Antibody recognition of a tetratricopeptide repeat protein

The site on this Methanobrevibacter tetratricopeptide repeat protein poses a problem of mixed chemistry. Two helical stretches carry aliphatic and aromatic side chains among charged ones, and a short loop joins them. An antibody must cover the nonpolar surface while finding partners for any polar groups it takes out of water. All structures here are computed, and every change in binding reflects a prediction model's assessment of the interface, not a measurement.

Target: MQCKSKNDFENILRMKEIADIYNATGQYGKSKKYHETIIDICEKHPKNEKMLIMKINSLNHLKKSYKSLETTNELLNLNPYNIDALINIANHIKETEHV

Starting antibody Fv: VH: EVQLVQSGAEVKKPGESLKISCKGSGYTSTFFLIGWVRQMPGKGLEWMGDIFLEDGHTTYSEKFKVQVTISADKSISTAYLQWSSLKASDTAMYYCARTGEISYDNISWAYEYWGQGTLVTVSS VL: DIVMTQTPLSLSVTPGQPASISCRSSQSVLNSNGNTYLHWYLQKPGQSPQLLIYKVSNRASGVPDRFSGSGSGTDFTLKISRVEAEDVGVYYCSQGTQLPYTFGQGTKVEIK

In silico complex, binder last:
């Protein structure tokens, strides 16, 4: 049980590193597919704060703003003082001001 | 010396299954892609898909996505191409090929190394 | 899909003479990161393909300097300054900018 969650999180971190390399080297389609896989893994752990943070990160890379904010609300329901959630809200407000 | 050695030629009947292999040697890293390329008799090259050996993540050409399965066993540096039910139109030469090592530095995504090819013949 | 069109499809060259192969893509293969993932491969008779040129103009390791590549956007050229007997085979351009990756239909080079 706890081993599966730790293994999944470690896999997400490795996958994020590869997605970052793909993005930096112009393989945007592959980077996108990696972020989609990360989200699928995160959704297996819906009440895990670290998994919600990683899901938000991937949703932001995919430019899925509404789903990112929805996930941010889920994270705040678990921990109202989560810094990553508060930063994500602030960043979306800044993006809305530039639209 | 980097080498990719593919499994031997196959003669099959329609409806049979098949799994062909591509074994790498001359390196210990798993940080590269193995791609599969089809060449139908007298025709050019077609990209079928690839696999990242380190994590097994696959990308398919939509044309081939439901026709084949790409897999790997990183412990033996081997990638696989598999059909569950062969068709006569699957008759072709199949190559595996490897990219350079995945990194932030100057990767071209070109196929730098190629296997010798596996001829698959499917006939009634 | 990006269609890669090569011209000519076949050419016959007197040894020592130059050869030129064109590759045109149906849309730009310039990546937004500034790189152009346009590559050239040679498949000699009875052999696997081998990489000649990567990213438009860079020769792969061991490739003689009589091979050169150029171009941008949608138009690319492979030149062989002096064709030798060992240069016979089918030349393919390919793009690695957009999935699915695609190849040109090939240009067969023969010696007269």
């Amino acid at each position: 049980m706890q081993c599966k969650s730790k293994n999944d999180f470690e896999n997400i971190l490795r996958m994020k590193e590869i997605a970052d390399i793909y993005n930096a080297t112009g393989q945007y389609g592959k980077s996108k597919k990696y972020h989609e896989t990360i989200i699928d893994i995160c959704e297996k752990h819906p009440k895990n704060e670290k998994m919600l943070i990683m899901k938000i990160n991937s949703l932001n890379h995919l430019k899925k703003s509404y789903k990112s904010l929805e996930t941010t609300n889920e994270l705040l329901n678990l921990n109202p003082y989560n810094i990553d959630a508060l930063i994500n809200i602030a960043n979306h407000i800044k993006e809305t001001e530039h639209v | 010396e980097v080498q990719l050695v593919q499994s031997g030629a196959e003669v099959k009947k329609p409806g049979e299954s098949l799994k062909i292999s591509c074994k790498g040697s001359g390196y210990t890293s798993t940080f590269f892609l193995i791609g599969w390329v089809r060449q139908m008799p007298g025709k050019g090259l077609e990209w079928m898909g690839d696999i990242f050996l380190e994590d097994g993540h696959t990308t398919y050409s939509e044309k081939f996505k439901v026709q084949v399965t790409i897999s790997a066993d990183k412990s033996i540096s081997t990638a696989y191409l598999q059909w569950s039910s062969l068709k006569a139109s699957d008759t072709a030469m199949y190559y595996c090929a490897r990219t350079g090592e995945i990194s932030y530095d100057n990767i071209s995504w070109a196929y730098e190394y190629w296997g010798q090819g596996t001829l698959v013949t499917v006939s009634s | 899909d990006i269609v890669m069109t090569q011209t000519p499809l076949s050419l016959s060259v007197t040894p020592g003479q130059p050869a030129s192969i064109s590759c045109r893509s149906s849309q730009s293969v310039l990546n937004s990161n500034g790189n152009t993932y346009l590559h050239w491969y040679l498949q000699k008779p009875g052999q696997s393909p081998q990489l000649l040129i990567y990213k438009v103009s860079n020769r792969a390791s061991g490739v003689p300097d009589r091979f050169s590549g150029s171009g941008s956007g949608t138009d690319f050229t492979l030149k062989i300054s002096r064709v030798e007997a060992e240069d016979v085979g089918v030349y393919y351009c390919s793009q690695g900018t957009q999935l699915p990756y695609t190849f040109g239909q090939g240009t067969k080079v023969e010696i007269k």

Numbering is sequential along each chain. Antibody residues are marked VH or VL, and unmarked residues belong to the target. Each mutant is made from the template, the best design so far, which is initially the starting Fv.

1. VH D55V/W109R alters two loops. In CDR-H2, VH Asp55 lies against Tyr34 and hydrogen-bonds to it. In CDR-H3, VH Trp109 covers Tyr22, Thr25 and Gln27 and hydrogen-bonds to the Thr25 backbone. The predicted effect on binding is strongly unfavorable. No reliable bound structure emerges. Exchanging a broad ring for a flexible cation is plausibly costly, but either mutation could be responsible.

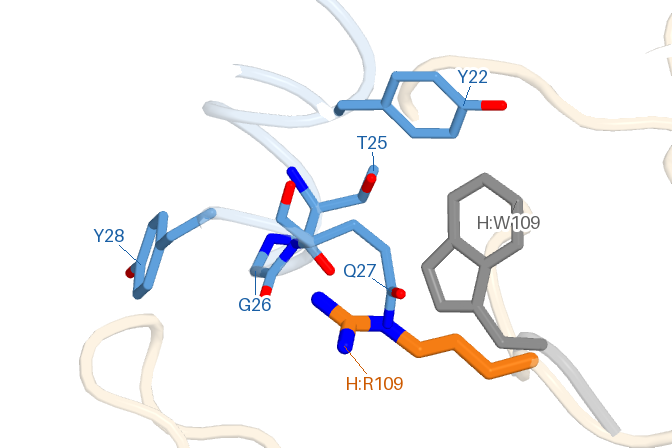
VH W109R is overlaid on the template's pose near Tyr22, Thr25 and Gln27, with the old side chain gray, the new one orange and target residues blue. Dashes in these pictures mark polar contacts in a single prediction; some don't hold up in repeat predictions, and the text doesn't count them.

2. VH F52R/W109R pairs the same tryptophan replacement with arginine in place of VH Phe52, which rests on Ile18 from CDR-H2. Versus the template, this mutant is predicted to bind far worse. Its placement on the target is uncertain. Two aromatic contacts give way to positive charges, which probably suit this partly nonpolar, lysine-bearing surface poorly.

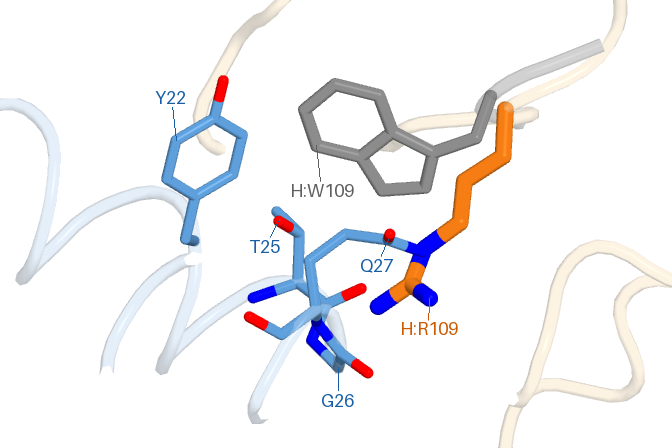
VH W109R is overlaid on the template's pose beside Tyr22, Thr25, Gly26 and Gln27.

3. VH H57W/S103F enlarges two side chains. VH His57, in CDR-H2, touches Lys33 and Tyr34 and hydrogen-bonds to Thr37, while VH Ser103, in CDR-H3, grazes Ile21 and Thr25. As modelled, the pair makes little difference to binding, and the template stays. The tryptophan meets the same three residues without the hydrogen bond, and the phenylalanine finds no lasting partner. Packing by VH Phe31, VH Thr59 and VL Tyr101 is lost, perhaps offsetting any benefit of the larger ring.

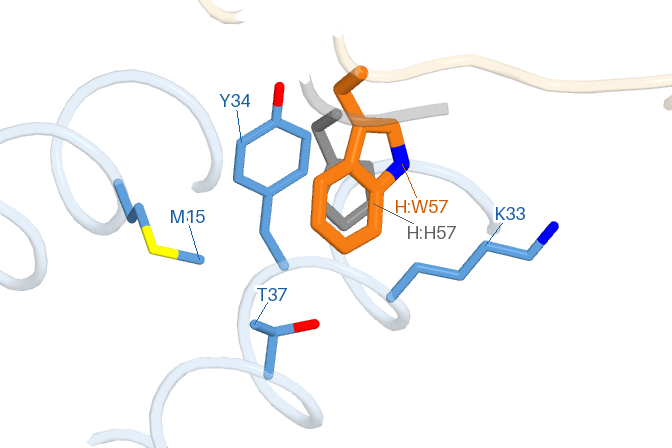
VH H57W is shown with Met15, Lys33, Tyr34 and Thr37.

4. VH T59E puts a carboxylate in CDR-H2 where threonine lies against Lys33. Set against the template, the mutant shows superior predicted binding and becomes the new template. VH Glu59 forms a salt bridge with Lys33, which also gains a hydrogen bond to the VH Thr58 backbone. These interactions apparently outweigh the loss of the bond between VH His57 and Thr37.

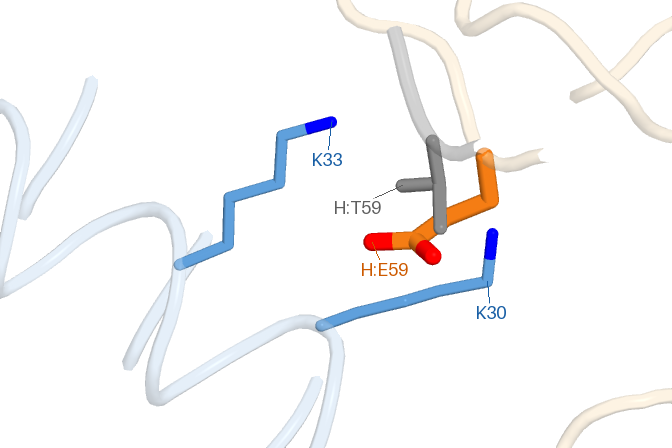
VH T59E is shown with Lys30 and Lys33.

5. VH F52A cuts the side chain resting on Ile18 back to a methyl group. Introducing it brings a steep decline in predicted binding. The complex cannot be modelled with confidence, but the single mutation ties the loss to this position. Alanine is presumably too short to cover the helix's nonpolar surface.

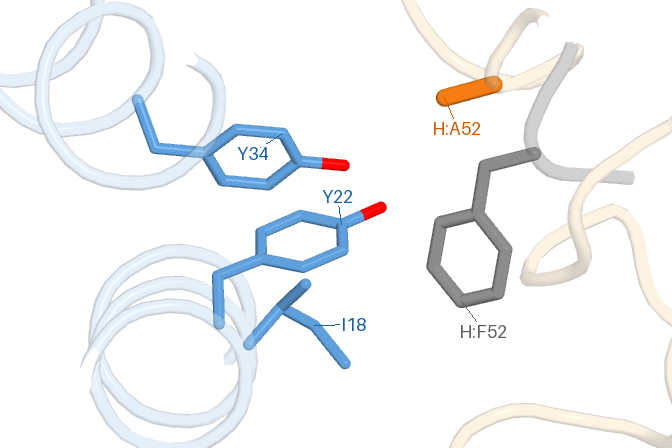
VH F52A is shown with Ile18, Tyr22 and Tyr34.

6. VH H57F/VL G96A changes both chains. VH His57 now touches Tyr34 and Thr37, and VL Gly96, in CDR-L3, hydrogen-bonds to Gln27 through its backbone. The computed effect on binding is favorable, and both mutations pass into the template. VH Phe57 reaches Met15 and Lys33 as well as Tyr34 and Thr37. VL Ala96 keeps the backbone bond, and VL Tyr101 adds packing against Gln27. Wider nonpolar contact may explain the gain, although neither mutation is tested alone.

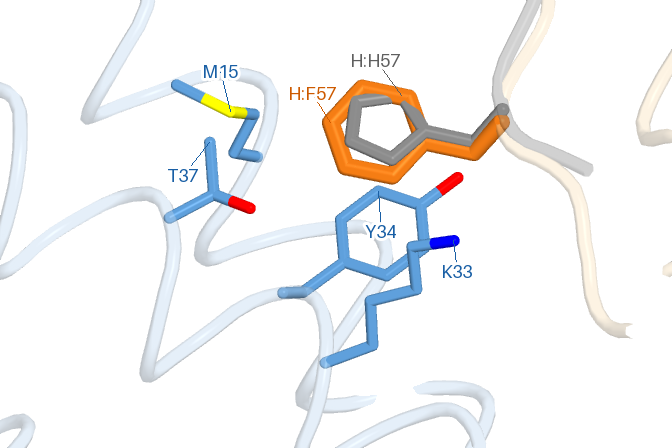
VH H57F is shown with Met15, Lys33, Tyr34 and Thr37.

7. VH E59T/VL A96S restores the threonine and adds a hydroxyl to CDR-L3. In this template VH Glu59 only brushes Gly29, Lys30 and Lys33, while the VL Ala96 backbone bonds to Gln27. The mutant is predicted to bind better than the template, and replaces it. VH Thr59 settles against Lys33, and VL Ser96 retains the backbone bond. With its salt bridge already absent, the glutamate may have had little left to offer. The contacts reveal no specific role for the serine hydroxyl.

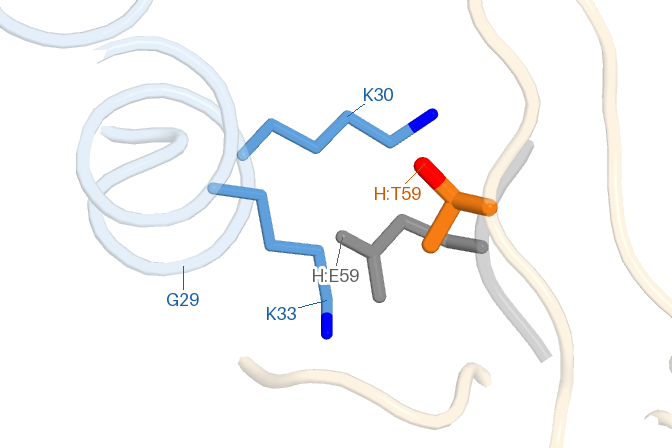
VH E59T is shown with Gly29, Lys30 and Lys33.

8. VH D55V/VL S32I replaces two polar side chains with branched hydrocarbons. VH Asp55 hydrogen-bonds to Tyr34, and VL Ser32, in CDR-L1, to Tyr28. The prediction amounts to a large loss for binding. The valine lies against Asn11, Arg14 and Met15, and the isoleucine against Tyr28. Other VH contacts form with Arg14, Glu17 and Tyr34, but VH Ile107 and VH Trp109 let go of Thr25. The added packing seems a poor exchange for both tyrosine hydrogen bonds and the hold on Thr25.

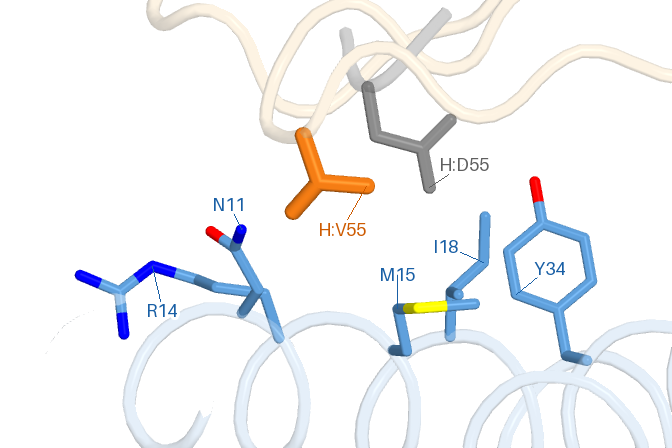
VH D55V is shown with Asn11, Arg14, Met15, Ile18 and Tyr34.

9. VH F52Y/D55I adds a hydroxyl to the ring on Ile18 and substitutes isoleucine for the aspartate bonded to Tyr34. Compared with the template, its computed binding is far inferior. No dependable structure results. Isoleucine cannot supply the hydrogen bond, and the hydroxyl may be hard to accommodate, but these costs cannot be separated.

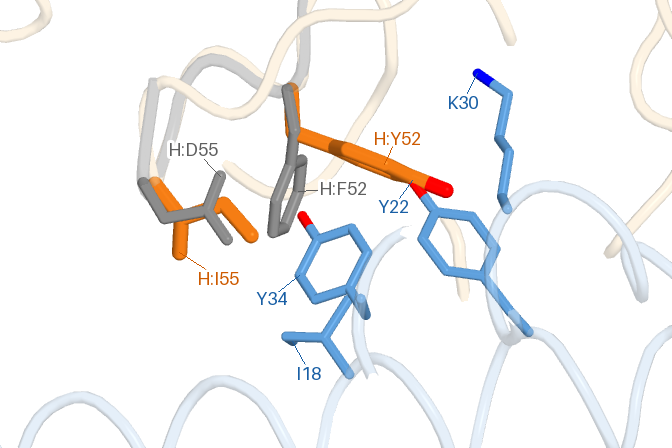
VH F52Y/D55I is overlaid on the template's pose near Ile18, Tyr22, Lys30 and Tyr34.

10. VH D55V/Y104S changes the partner of Tyr34 together with VH Tyr104, a CDR-H3 residue lying across Ile21 and Ala24. These mutations produce a sharp fall in expected binding. The new contacts are uncertain. A likely reading is that the antibody gives up a hydrogen bond on one helix and nonpolar cover on the other.

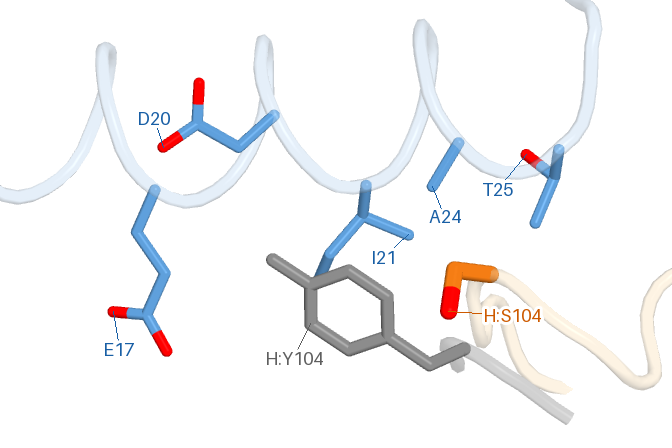
VH Y104S is overlaid on the template's pose near Asp20, Ile21 and Ala24.

11. VH Y104N/VL L99W shrinks the residue on Ile21 and Ala24 and enlarges VL Leu99, which fits against Gly29, Lys30 and Lys33 from CDR-L3. The modelled effect on binding is unfavorable. The asparagine merely grazes Thr25, and the tryptophan touches only Lys33. VH Thr59 trades its Lys33 contact for a hydrogen bond to Lys30, which loses its packing with VL Tyr101. Poorer fit on both helices is the probable cause.

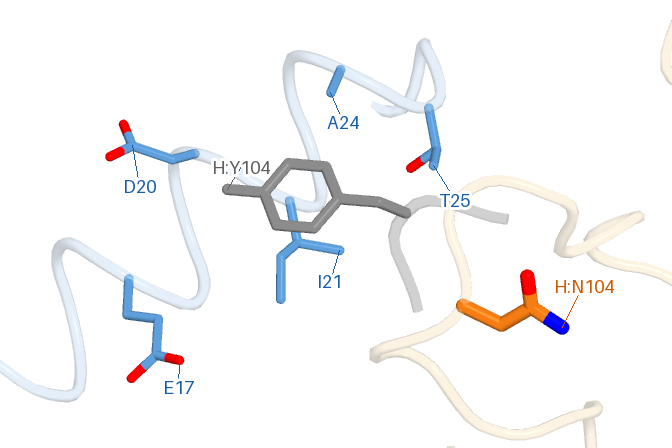
VH Y104N is shown with Ile21, Ala24 and Thr25.

12. VH F57K/Y104W puts lysine in place of the ring spanning Met15, Lys33, Tyr34 and Thr37, and tryptophan in place of the ring on Ile21 and Ala24. Relative to the template, the mutant is expected to bind far worse. Its bound arrangement is unresolved. The new lysine may be repelled by Lys33, and the indole may be too bulky for its site.

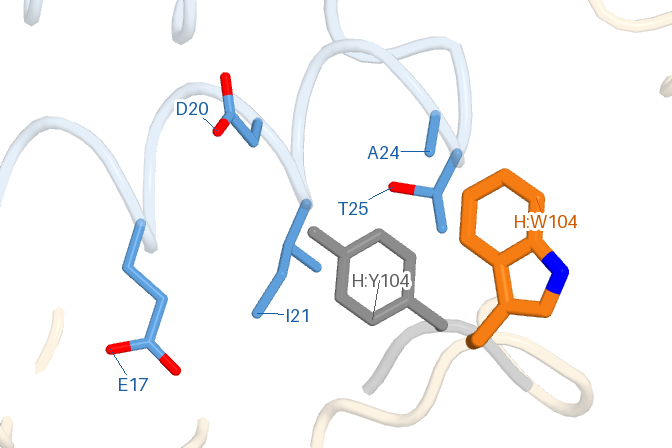
VH Y104W is overlaid on the template's pose near Asp20, Ile21 and Ala24.

13. VH Y104W/VL Y37N combines that tryptophan over Ile21 and Ala24 with a change at VL Tyr37, which hydrogen-bonds from CDR-L1 to the Thr25 backbone. By the model's account, this is a heavy loss for binding. No contacts can be assigned with assurance. Asparagine probably lacks the reach of tyrosine, though the tryptophan may share responsibility.

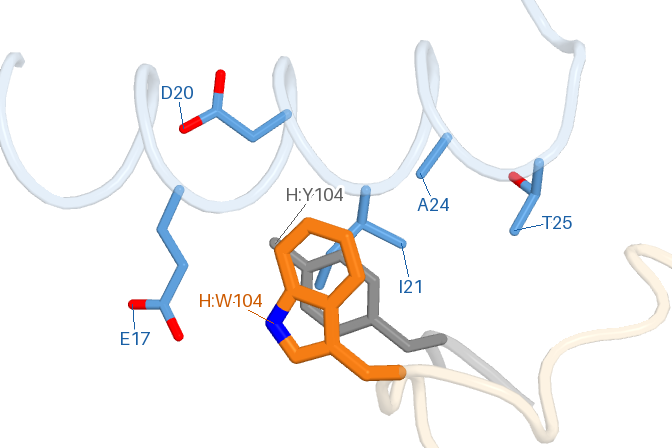
VH Y104W is shown with Glu17, Asp20, Ile21, Ala24 and Thr25.

14. VL N33Y replaces a CDR-L1 asparagine that also hydrogen-bonds to the Thr25 backbone. Set beside the template, the mutant is greatly inferior in predicted binding. The model finds no convincing complex. Since this is the only mutation, a reasonable inference is that a large ring cannot fit where the compact amide approaches the target's main chain.

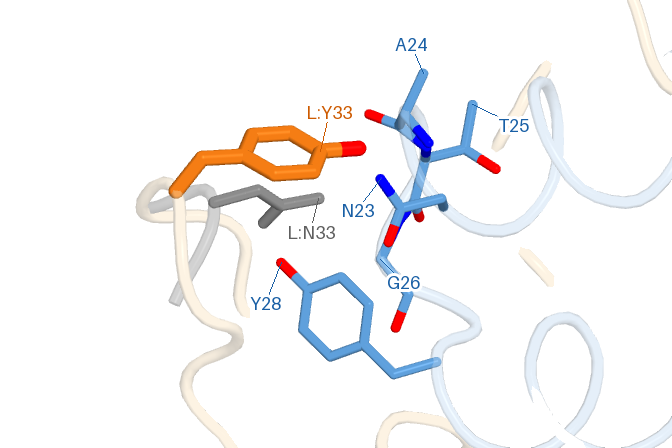
VL N33Y is overlaid on the template's pose near Ala24, Thr25, Gly26 and Tyr28.

15. VH L33R/VL Y37L changes VH Leu33, a CDR-H1 residue in light contact with Tyr22 and Lys30, along with the tyrosine bonded to the Thr25 backbone. Introducing the pair gives a large drop in computed binding. The resulting geometry is unreliable. Leucine cannot make the tyrosine's hydrogen bond, and arginine would bring positive charge near Lys30, so both may contribute.

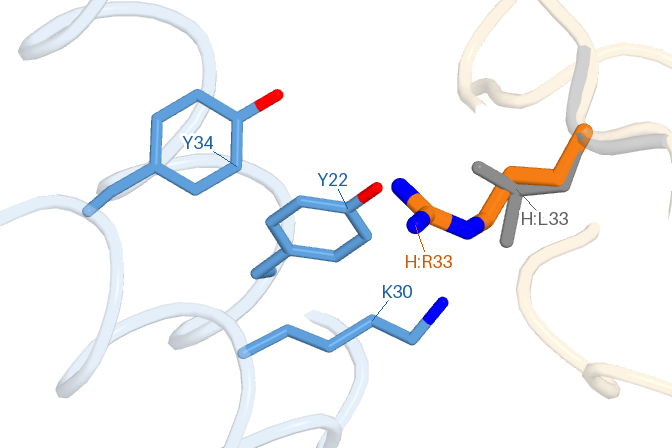
VH L33R is overlaid on the template's pose near Tyr22, Lys30 and Tyr34.

The best design is mutant 7, which differs from the start by VH H57F/VL G96S. It is predicted to bind far better than the starting Fv, and its interface is modelled with moderate confidence.

Final antibody Fv: VH: EVQLVQSGAEVKKPGESLKISCKGSGYTSTFFLIGWVRQMPGKGLEWMGDIFLEDGFTTYSEKFKVQVTISADKSISTAYLQWSSLKASDTAMYYCARTGEISYDNISWAYEYWGQGTLVTVSS VL: DIVMTQTPLSLSVTPGQPASISCRSSQSVLNSNGNTYLHWYLQKPGQSPQLLIYKVSNRASGVPDRFSGSGSGTDFTLKISRVEAEDVGVYYCSQSTQLPYTFGQGTKVEIK

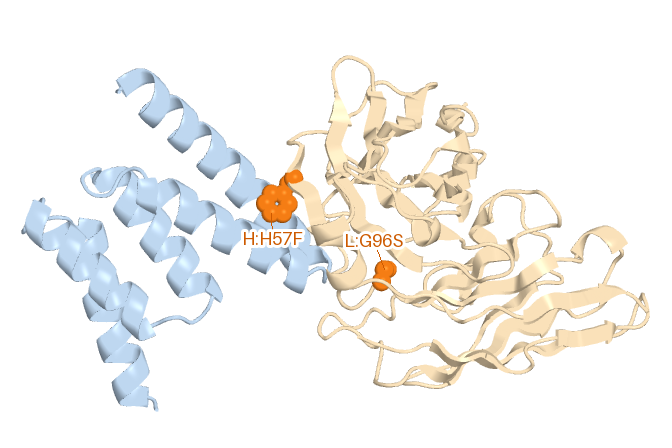
The final complex is shown with the target pale blue, the antibody pale orange and the side chains that differ from the start as orange spheres.

On the helices, the predictions favor nonpolar cover of a particular size: VH Phe52 on Ile18, VH Phe57 across Met15, Lys33, Tyr34 and Thr37, VH Tyr104 on Ile21 and Ala24, and VL Leu99 against Gly29, Lys30 and Lys33. Polar partners accompany this packing, with VH Asp55 bonded to Tyr34 and VH Asp50, which is never varied, paired with Lys30. Beside Lys33, VH position 59 can take threonine or glutamate, depending on the surrounding sequence.

Around the connecting loop, the predictions favor a network of hydrogen bonds. VH Trp109, VL Asn33 and VL Tyr37 converge on the Thr25 backbone, VL Asn31 and VL Ser32 engage Tyr28, and Gln27 bonds to VL Tyr101 and the backbone of a small residue at VL position 96.

The changes to avoid are removing aromatic contacts, adding cations near the target's lysines, replacing hydrogen-bonding groups with hydrocarbons and crowding the loop. Single mutants support this advice at VH Phe52 and VL Asn33, while elsewhere it rests on paired mutations and is less certain.